# Shaping a nanobody against a DUF3303 protein

Our target is a DUF3303 domain-containing protein from Desulfobotulus: MQNIEIIRICAFNEASREEAVIKAREVIETCHNGGEGVAIWTSTDQSTDMLILLKRKGDIPIKSYSMEGLQIADYFSRFGWISHSLWQDIAPMEEKTSG

Our binder starts as this nanobody: DVQLVESGGGLVQAGGSLRVSCAASGRTDSVTAMGWFRQAPGKEREFVAAIYWNIGITYYADSVKGRFTISRDSAKNTVYLQMNSLKPEDTAVYYCAAGRPLNSRLVPIASSYKYWGQGTQVTVSS

The site is mostly helical, formed by target residues from Lys23 to Thr30 and from Met67 to Arg78, along with loop residues Cys31 and His32. The nanobody meets it with its three binding loops, CDR1, CDR2 and CDR3, and with framework residue Arg72. Numbering is sequential along each chain and follows no antibody convention.

All the structures and binding effects we discuss are computed predictions, and none has been measured. Every change is in the binder, and each variant is built on, and compared with, the best design so far, which we call the current lead.

## CDR3 and the patch around target Tyr75

We begin with two CDR3 changes together, Arg105Leu and Leu106Gln. The variant is superior by the score and becomes the current lead. Neither position holds a steady contact with the target, before or after. The pair removes a positive charge and moves a hydrophobic side chain one place along the loop, but the contacts do not explain the gain, and we cannot credit either change alone.

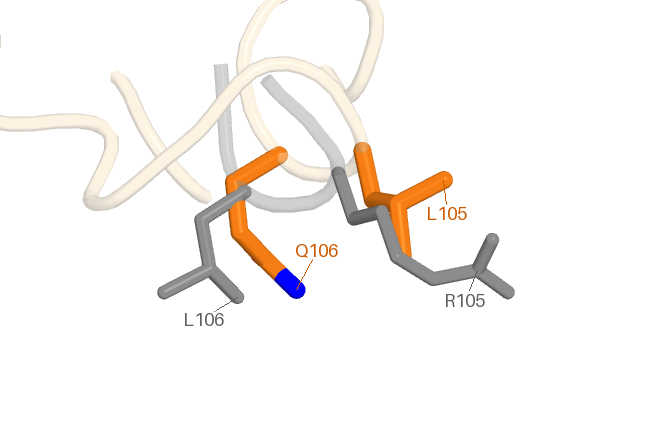
Arg105Leu and Leu106Gln appear with old side chains in gray and new ones in orange, while target residues, blue in close-ups, lie too far away to be drawn. Each close-up shows one of several predicted models, with close polar atoms joined by dashes; some don't hold up in repeat predictions, and the text doesn't count them.

Next we pair Ile57Ser in CDR2 with Asn103Arg in CDR3, and the result is far inferior by the score. In the current lead, Ile57 rests against target Val27, Ile72 and Tyr75, while Asn103 only grazes target Asp74. The variant cannot be placed reliably on the target. A small polar serine may leave that hydrophobic patch uncovered, although the arginine could also be responsible.

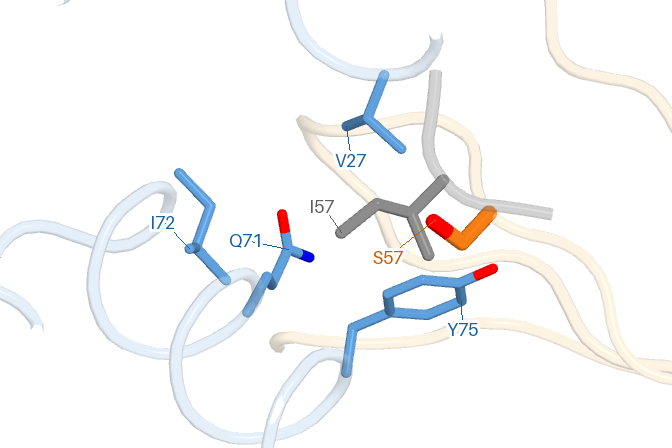
Ile57Ser is shown beside target Val27, Gln71, Ile72 and Tyr75.

Ser104Ala, in CDR3, comes out about level by the score, so we keep serine. Ser104 hydrogen-bonds to target Asp74 through both its backbone and its side chain, and alanine retains only the backbone bond. The hydroxyl seems to add little here.

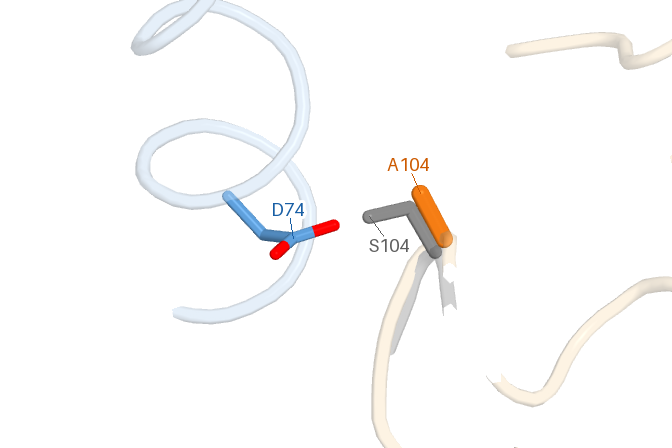
Ser104Ala is shown with target Asp74.

With Ile57Leu, the score is essentially unchanged, and isoleucine stays. Leucine still lies against target Val27 and Tyr75, trading contact with Ile72 for Gln71. This patch apparently accepts either shape of a medium-sized hydrophobic side chain.

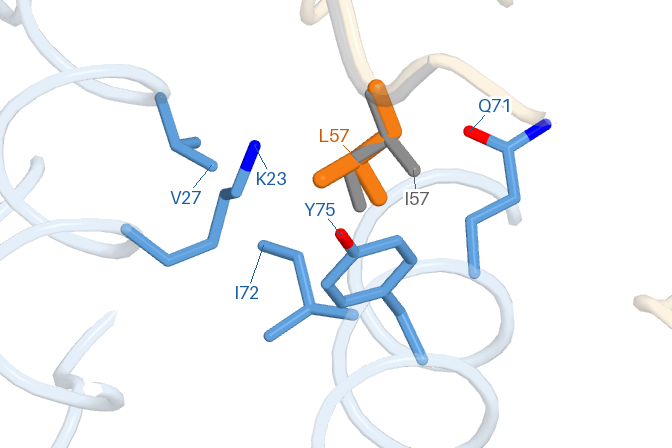
Ile57Leu sits among target Lys23, Val27, Gln71, Ile72 and Tyr75.

## CDR1 and CDR2 around target Gln71

Now take Thr32His, in the binder's CDR1. It is superior by the score, and we carry it forward. Threonine only brushes target Met67 and Gln71, whereas the larger histidine ring settles against both and reaches Leu70.

The pose also shifts. Binder Tyr52 gains contact with target Tyr75, and binder Asn54 gains hydrogen bonds to target Gln71 while losing its bond to Glu68. Binder Ile57 leaves target Ile72, and the Ser104 side chain gives up its bond to target Asp74. The benefit may come from this resettling as well as from the ring's reach.

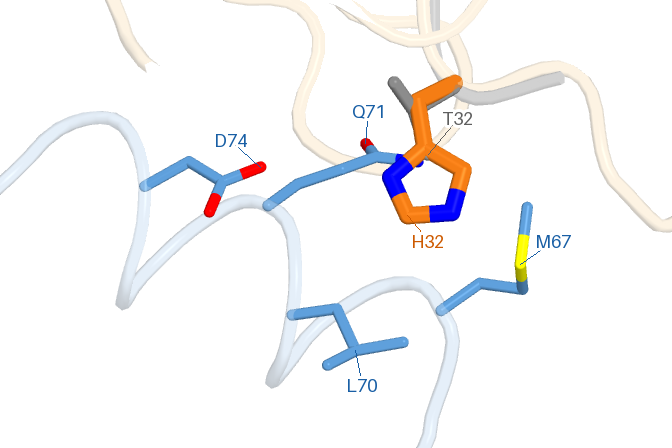
Thr32His is shown with target Met67, Leu70, Gln71 and Asp74, the old binder laid onto the new pose.

Asn54Lys, in CDR2, is inferior by the score and is set aside. Lysine preserves the backbone hydrogen bonds to the target's His32 and Gln71, and even adds contact with Met67. What disappears is the side-chain hydrogen bond to Gln71, which suggests that a well-placed polar partner matters more here than extra length.

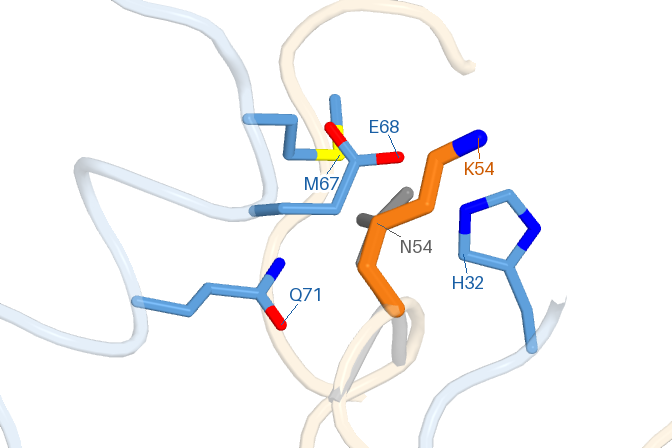
Asn54Lys faces target His32, Met67, Glu68 and Gln71.

## The rim of the interface

In CDR3, Leu102Tyr gives a variant that is inferior by the score, so leucine remains. Either residue makes only glancing contact with target Asp74. The aromatic ring finds no new partner, and the contacts leave the decline unexplained.

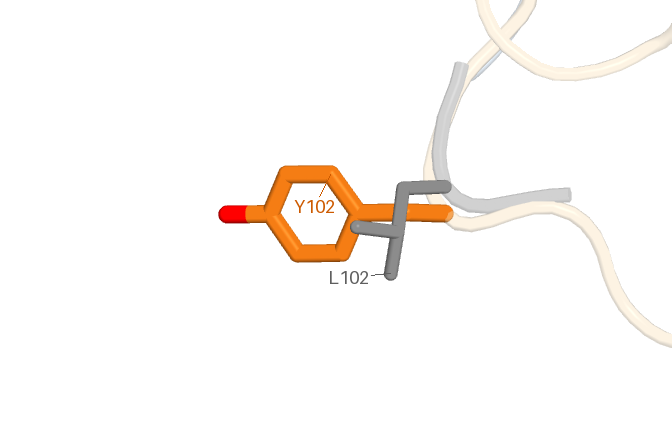
Leu102Tyr is shown with no target residue near enough to draw.

Two places earlier in that loop we try Arg100Pro, which proves inferior by the score and is dropped. Arginine just skims target Leu70, and proline has no stable contact. Elsewhere, binder Pro101 meets target Met67, and the hydrogen bonds from Asn54 to target Glu68 and from Ser104 to target Asp74 return. However, binder His32 loses its packing with target Leu70 and Gln71, and Tyr52 comes away from target Tyr75. Proline restricts the backbone, so two in a row may reshape the loop at its neighbours' expense.

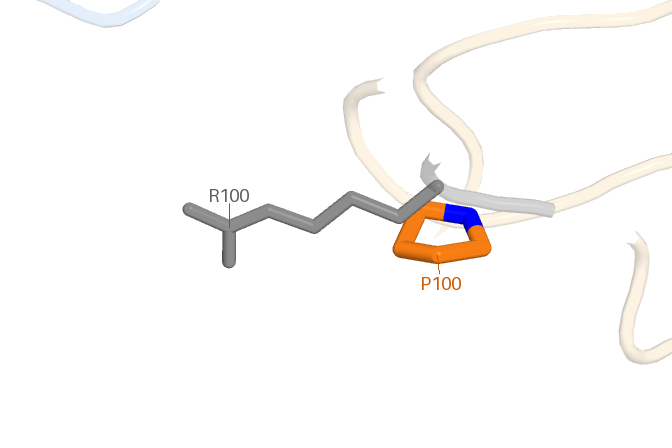
Arg100Pro is shown with the old binder laid onto the new pose and no target residue in drawing range.

Gly56Ala adds one methyl group to CDR2, and by the score the variant is inferior. Both residues touch target Thr30 only lightly, and the losses appear nearby. Binder Asn54 gives up its backbone hydrogen bond and packing with target His32, and framework Arg72 loses its bond to the backbone of target Thr30. Glycine probably permits a turn or close approach that alanine hinders, and we keep it.

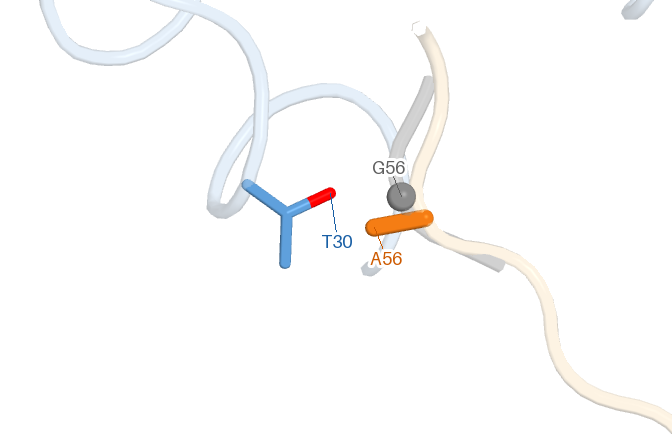
Gly56Ala lies next to target Thr30.

Further along CDR2, Tyr59Met is superior by the score and gives us a new current lead. Methionine leans on target Tyr75, as tyrosine does. Around it, binder His32 gains a backbone hydrogen bond with target Gln71, Ile55 gains a backbone-to-backbone bond with target Cys31, and Ile57 reaches target Glu26. A flexible side chain in place of a rigid ring may let the loops seat more closely.

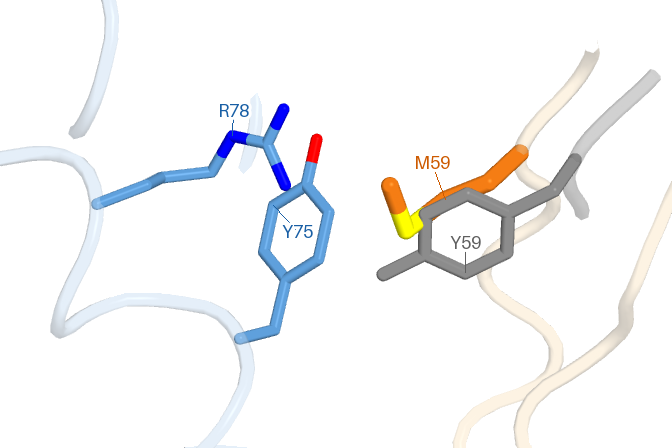
Tyr59Met is shown with target Tyr75 and Arg78.

## Between target Val27 and Gln71

We now combine His32Val in the binder's CDR1 with Ile55Ser in CDR2. This variant is far inferior by the score, and neither change is kept. In the current lead, binder His32 contacts target Met67, Leu70 and Gln71. Ile55 nestles among target Val27, Glu68, Gln71 and Ile72, with backbone hydrogen bonds to Thr30, Cys31 and Gln71. With both side chains made smaller, no dependable pose emerges. Lost packing is a plausible cause, but we cannot divide the blame.

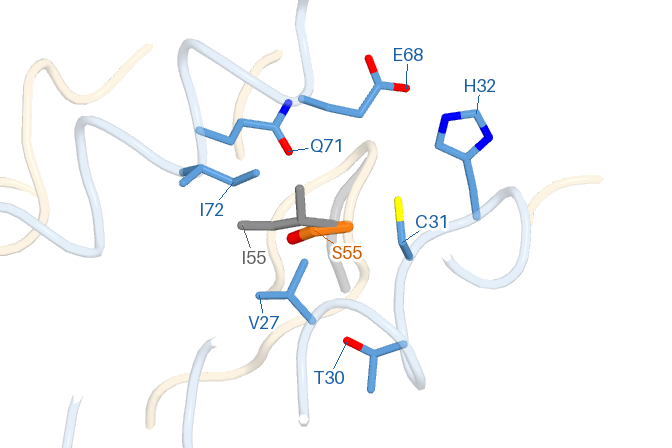
Ile55Ser is laid onto the earlier design's pose, among target Val27, Thr30, Cys31, His32, Glu68, Gln71 and Ile72.

Asn54His roughly ties with the current lead by the score, so asparagine stays. Histidine keeps the backbone bonds and the side-chain hydrogen bond to target Gln71, while trading contact with target Glu68 for Met67. Binder Ser104 gains contacts with target Tyr75 and Arg78, but binder His32 loses its backbone bond with Gln71, and Tyr52 lets go of target Asp74. These gains and losses seem to cancel.

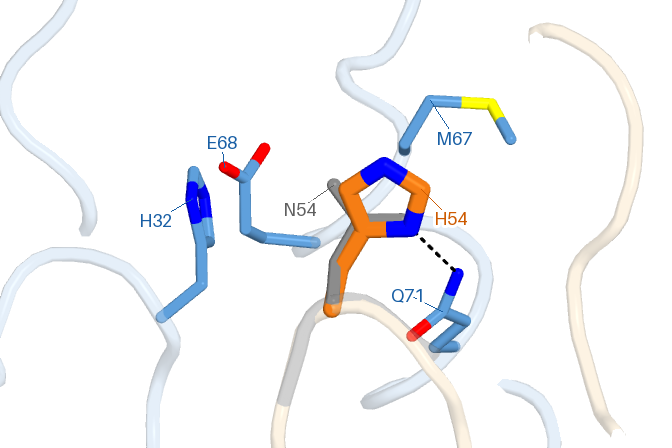
Asn54His is shown against target His32, Met67, Glu68 and Gln71.

Ile55Leu moves a methyl branch by one carbon, and the variant is far inferior by the score. Leucine holds on to target Gln71 and Ile72 but loses Val27, Glu68 and the backbone bonds with Thr30 and Cys31. Binder Asn54 also parts from target His32, and Ile57 slides from target Glu26 to Lys23. Branching close to the backbone seems to fit this hollow and hold CDR2 against the target's loop, so hydrophobicity alone appears insufficient. Isoleucine stays.

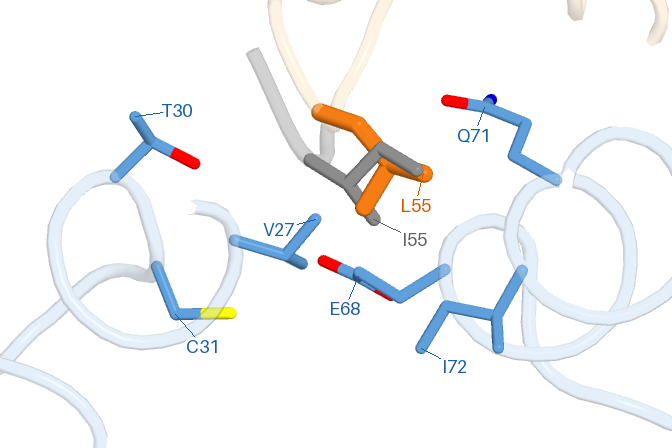
Ile55Leu is surrounded by target Val27, Thr30, Cys31, Glu68, Gln71 and Ile72.

At the same position, Ile55Gln is far inferior by the score and is discarded. Isoleucine's broad set of contacts gives way to a model with no trustworthy placement. Glutamine lacks the early branch, and would presumably bring a polar amide against target Val27 and Ile72, whose side chains cannot hydrogen-bond with it.

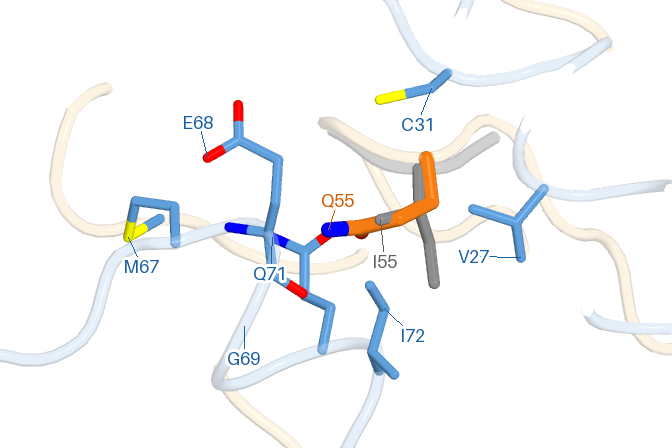
Ile55Gln is laid onto the earlier design's pose, near target Val27, Cys31, Met67, Glu68, Gly69, Gln71 and Ile72.

## Along the target helix from Met67 to Tyr75

Turning to Tyr52Asn in CDR2, we get a variant far inferior by the score, and the current lead stands. Tyrosine lies across target Gln71, Asp74 and Tyr75 and hydrogen-bonds to Asp74. With asparagine, the prediction finds no convincing pose. The amide can form hydrogen bonds, but it is probably too short and small to cover this stretch of helix.

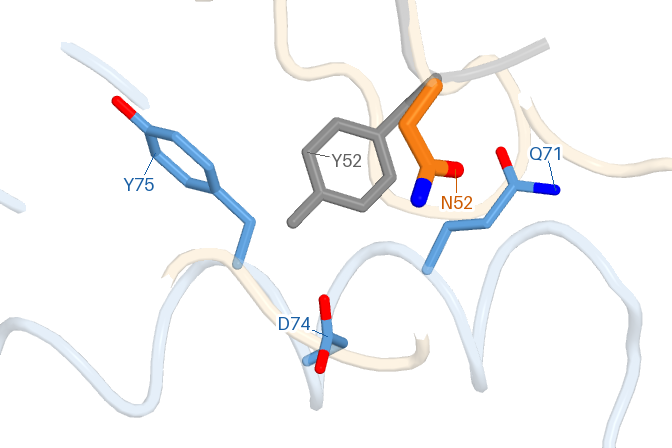
Tyr52Asn is laid onto the earlier design's pose beside target Gln71, Asp74 and Tyr75.

Back in CDR3, Arg100Leu is superior by the score and becomes the current lead. Neither side chain has a lasting target contact here, so the effect looks indirect. Neighbouring Pro101 now packs against target Met67 and Leu70, while binder His32 leaves Met67 and gains a hydrogen bond to target Asp74. Leucine may help present Pro101 to that hydrophobic surface without the backbone restriction of a proline at position 100.

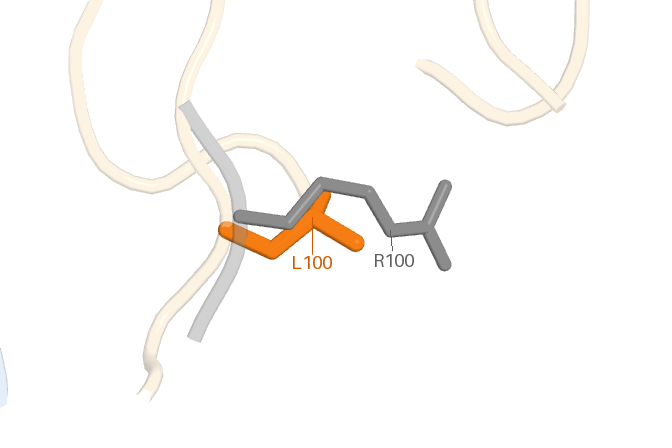
Arg100Leu is shown with no target residue close enough to appear.

Tyr52Asp, in CDR2, is far inferior by the score, so tyrosine remains. The change removes the ring that covers target Gln71, Asp74 and Tyr75, and the binder's placement becomes uncertain. A negative charge near Asp74 could be repelled, but neutral asparagine also fares badly, so the missing ring and hydroxyl are the simpler shared explanation.

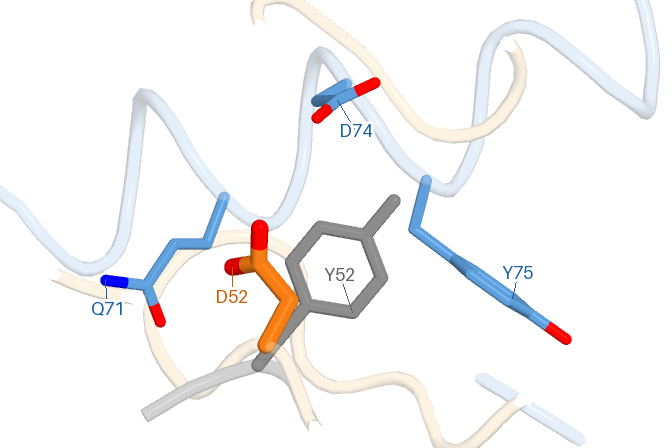
Tyr52Asp is laid onto the earlier design's pose, facing target Gln71, Asp74 and Tyr75.

We revisit Asn54His, now with Leu100 in place. It is about even by the score and is not adopted. Histidine loses asparagine's side-chain hydrogen bond to target His32, adds contact with target Met67, and preserves the bonds to Gln71. Both histidine variants thus keep the side-chain bond to Gln71 that lysine lacks, which may be why they are tolerated.

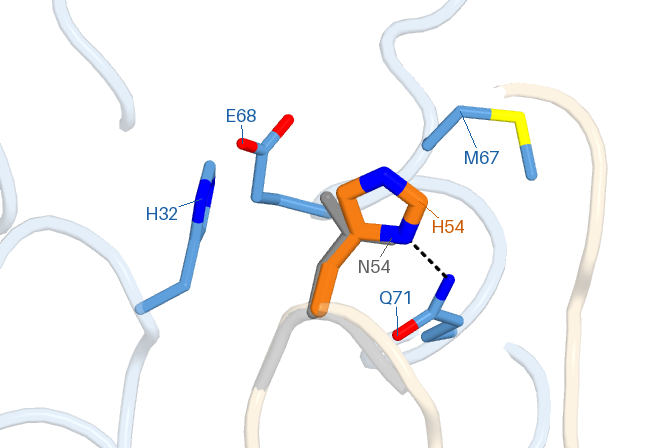
Asn54His appears with target His32, Met67, Glu68 and Gln71.

## The whole interface

The best design overall carries Thr32His, Tyr59Met, Arg100Leu, Arg105Leu and Leu106Gln. It is far superior to the start by the score, and its interface is predicted with confidence.

Here is its sequence: DVQLVESGGGLVQAGGSLRVSCAASGRTDSVHAMGWFRQAPGKEREFVAAIYWNIGITMYADSVKGRFTISRDSAKNTVYLQMNSLKPEDTAVYYCAAGLPLNSLQVPIASSYKYWGQGTQVTVSS

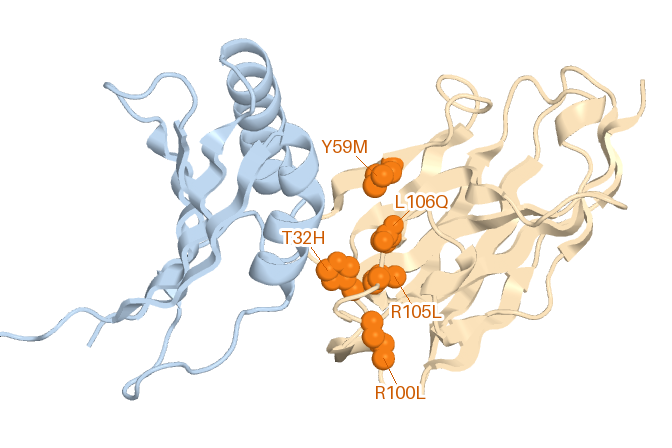
The whole final complex shows the target in pale blue and the binder in pale orange, with side chains that differ from the start as orange spheres.

So what does this target want? The predictions favor an interface carried by CDR2, with isoleucine at binder position 55 between target Val27 and Ile72, and tyrosine at 52 spanning target Gln71, Asp74 and Tyr75. Around these, they favor asparagine or histidine at 54 to hydrogen-bond with target Gln71, glycine at 56, isoleucine or leucine at 57, and methionine over tyrosine at 59. Framework Arg72 adds a bond to the backbone of target Thr30.

In the other loops, they favor histidine at binder position 32, reaching target Leu70, Gln71 and Asp74, and leucine at 100, with Pro101 covering target Met67 and Leu70. Leu105 and Gln106 are supported only as a pair, and the Ser104 hydroxyl looks optional.

For predicted binding, the things to avoid are lysine at 54, alanine at 56, proline at 100 and tyrosine at 102, and above all a short polar residue at 52 or a replacement for Ile55, even one as similar as leucine.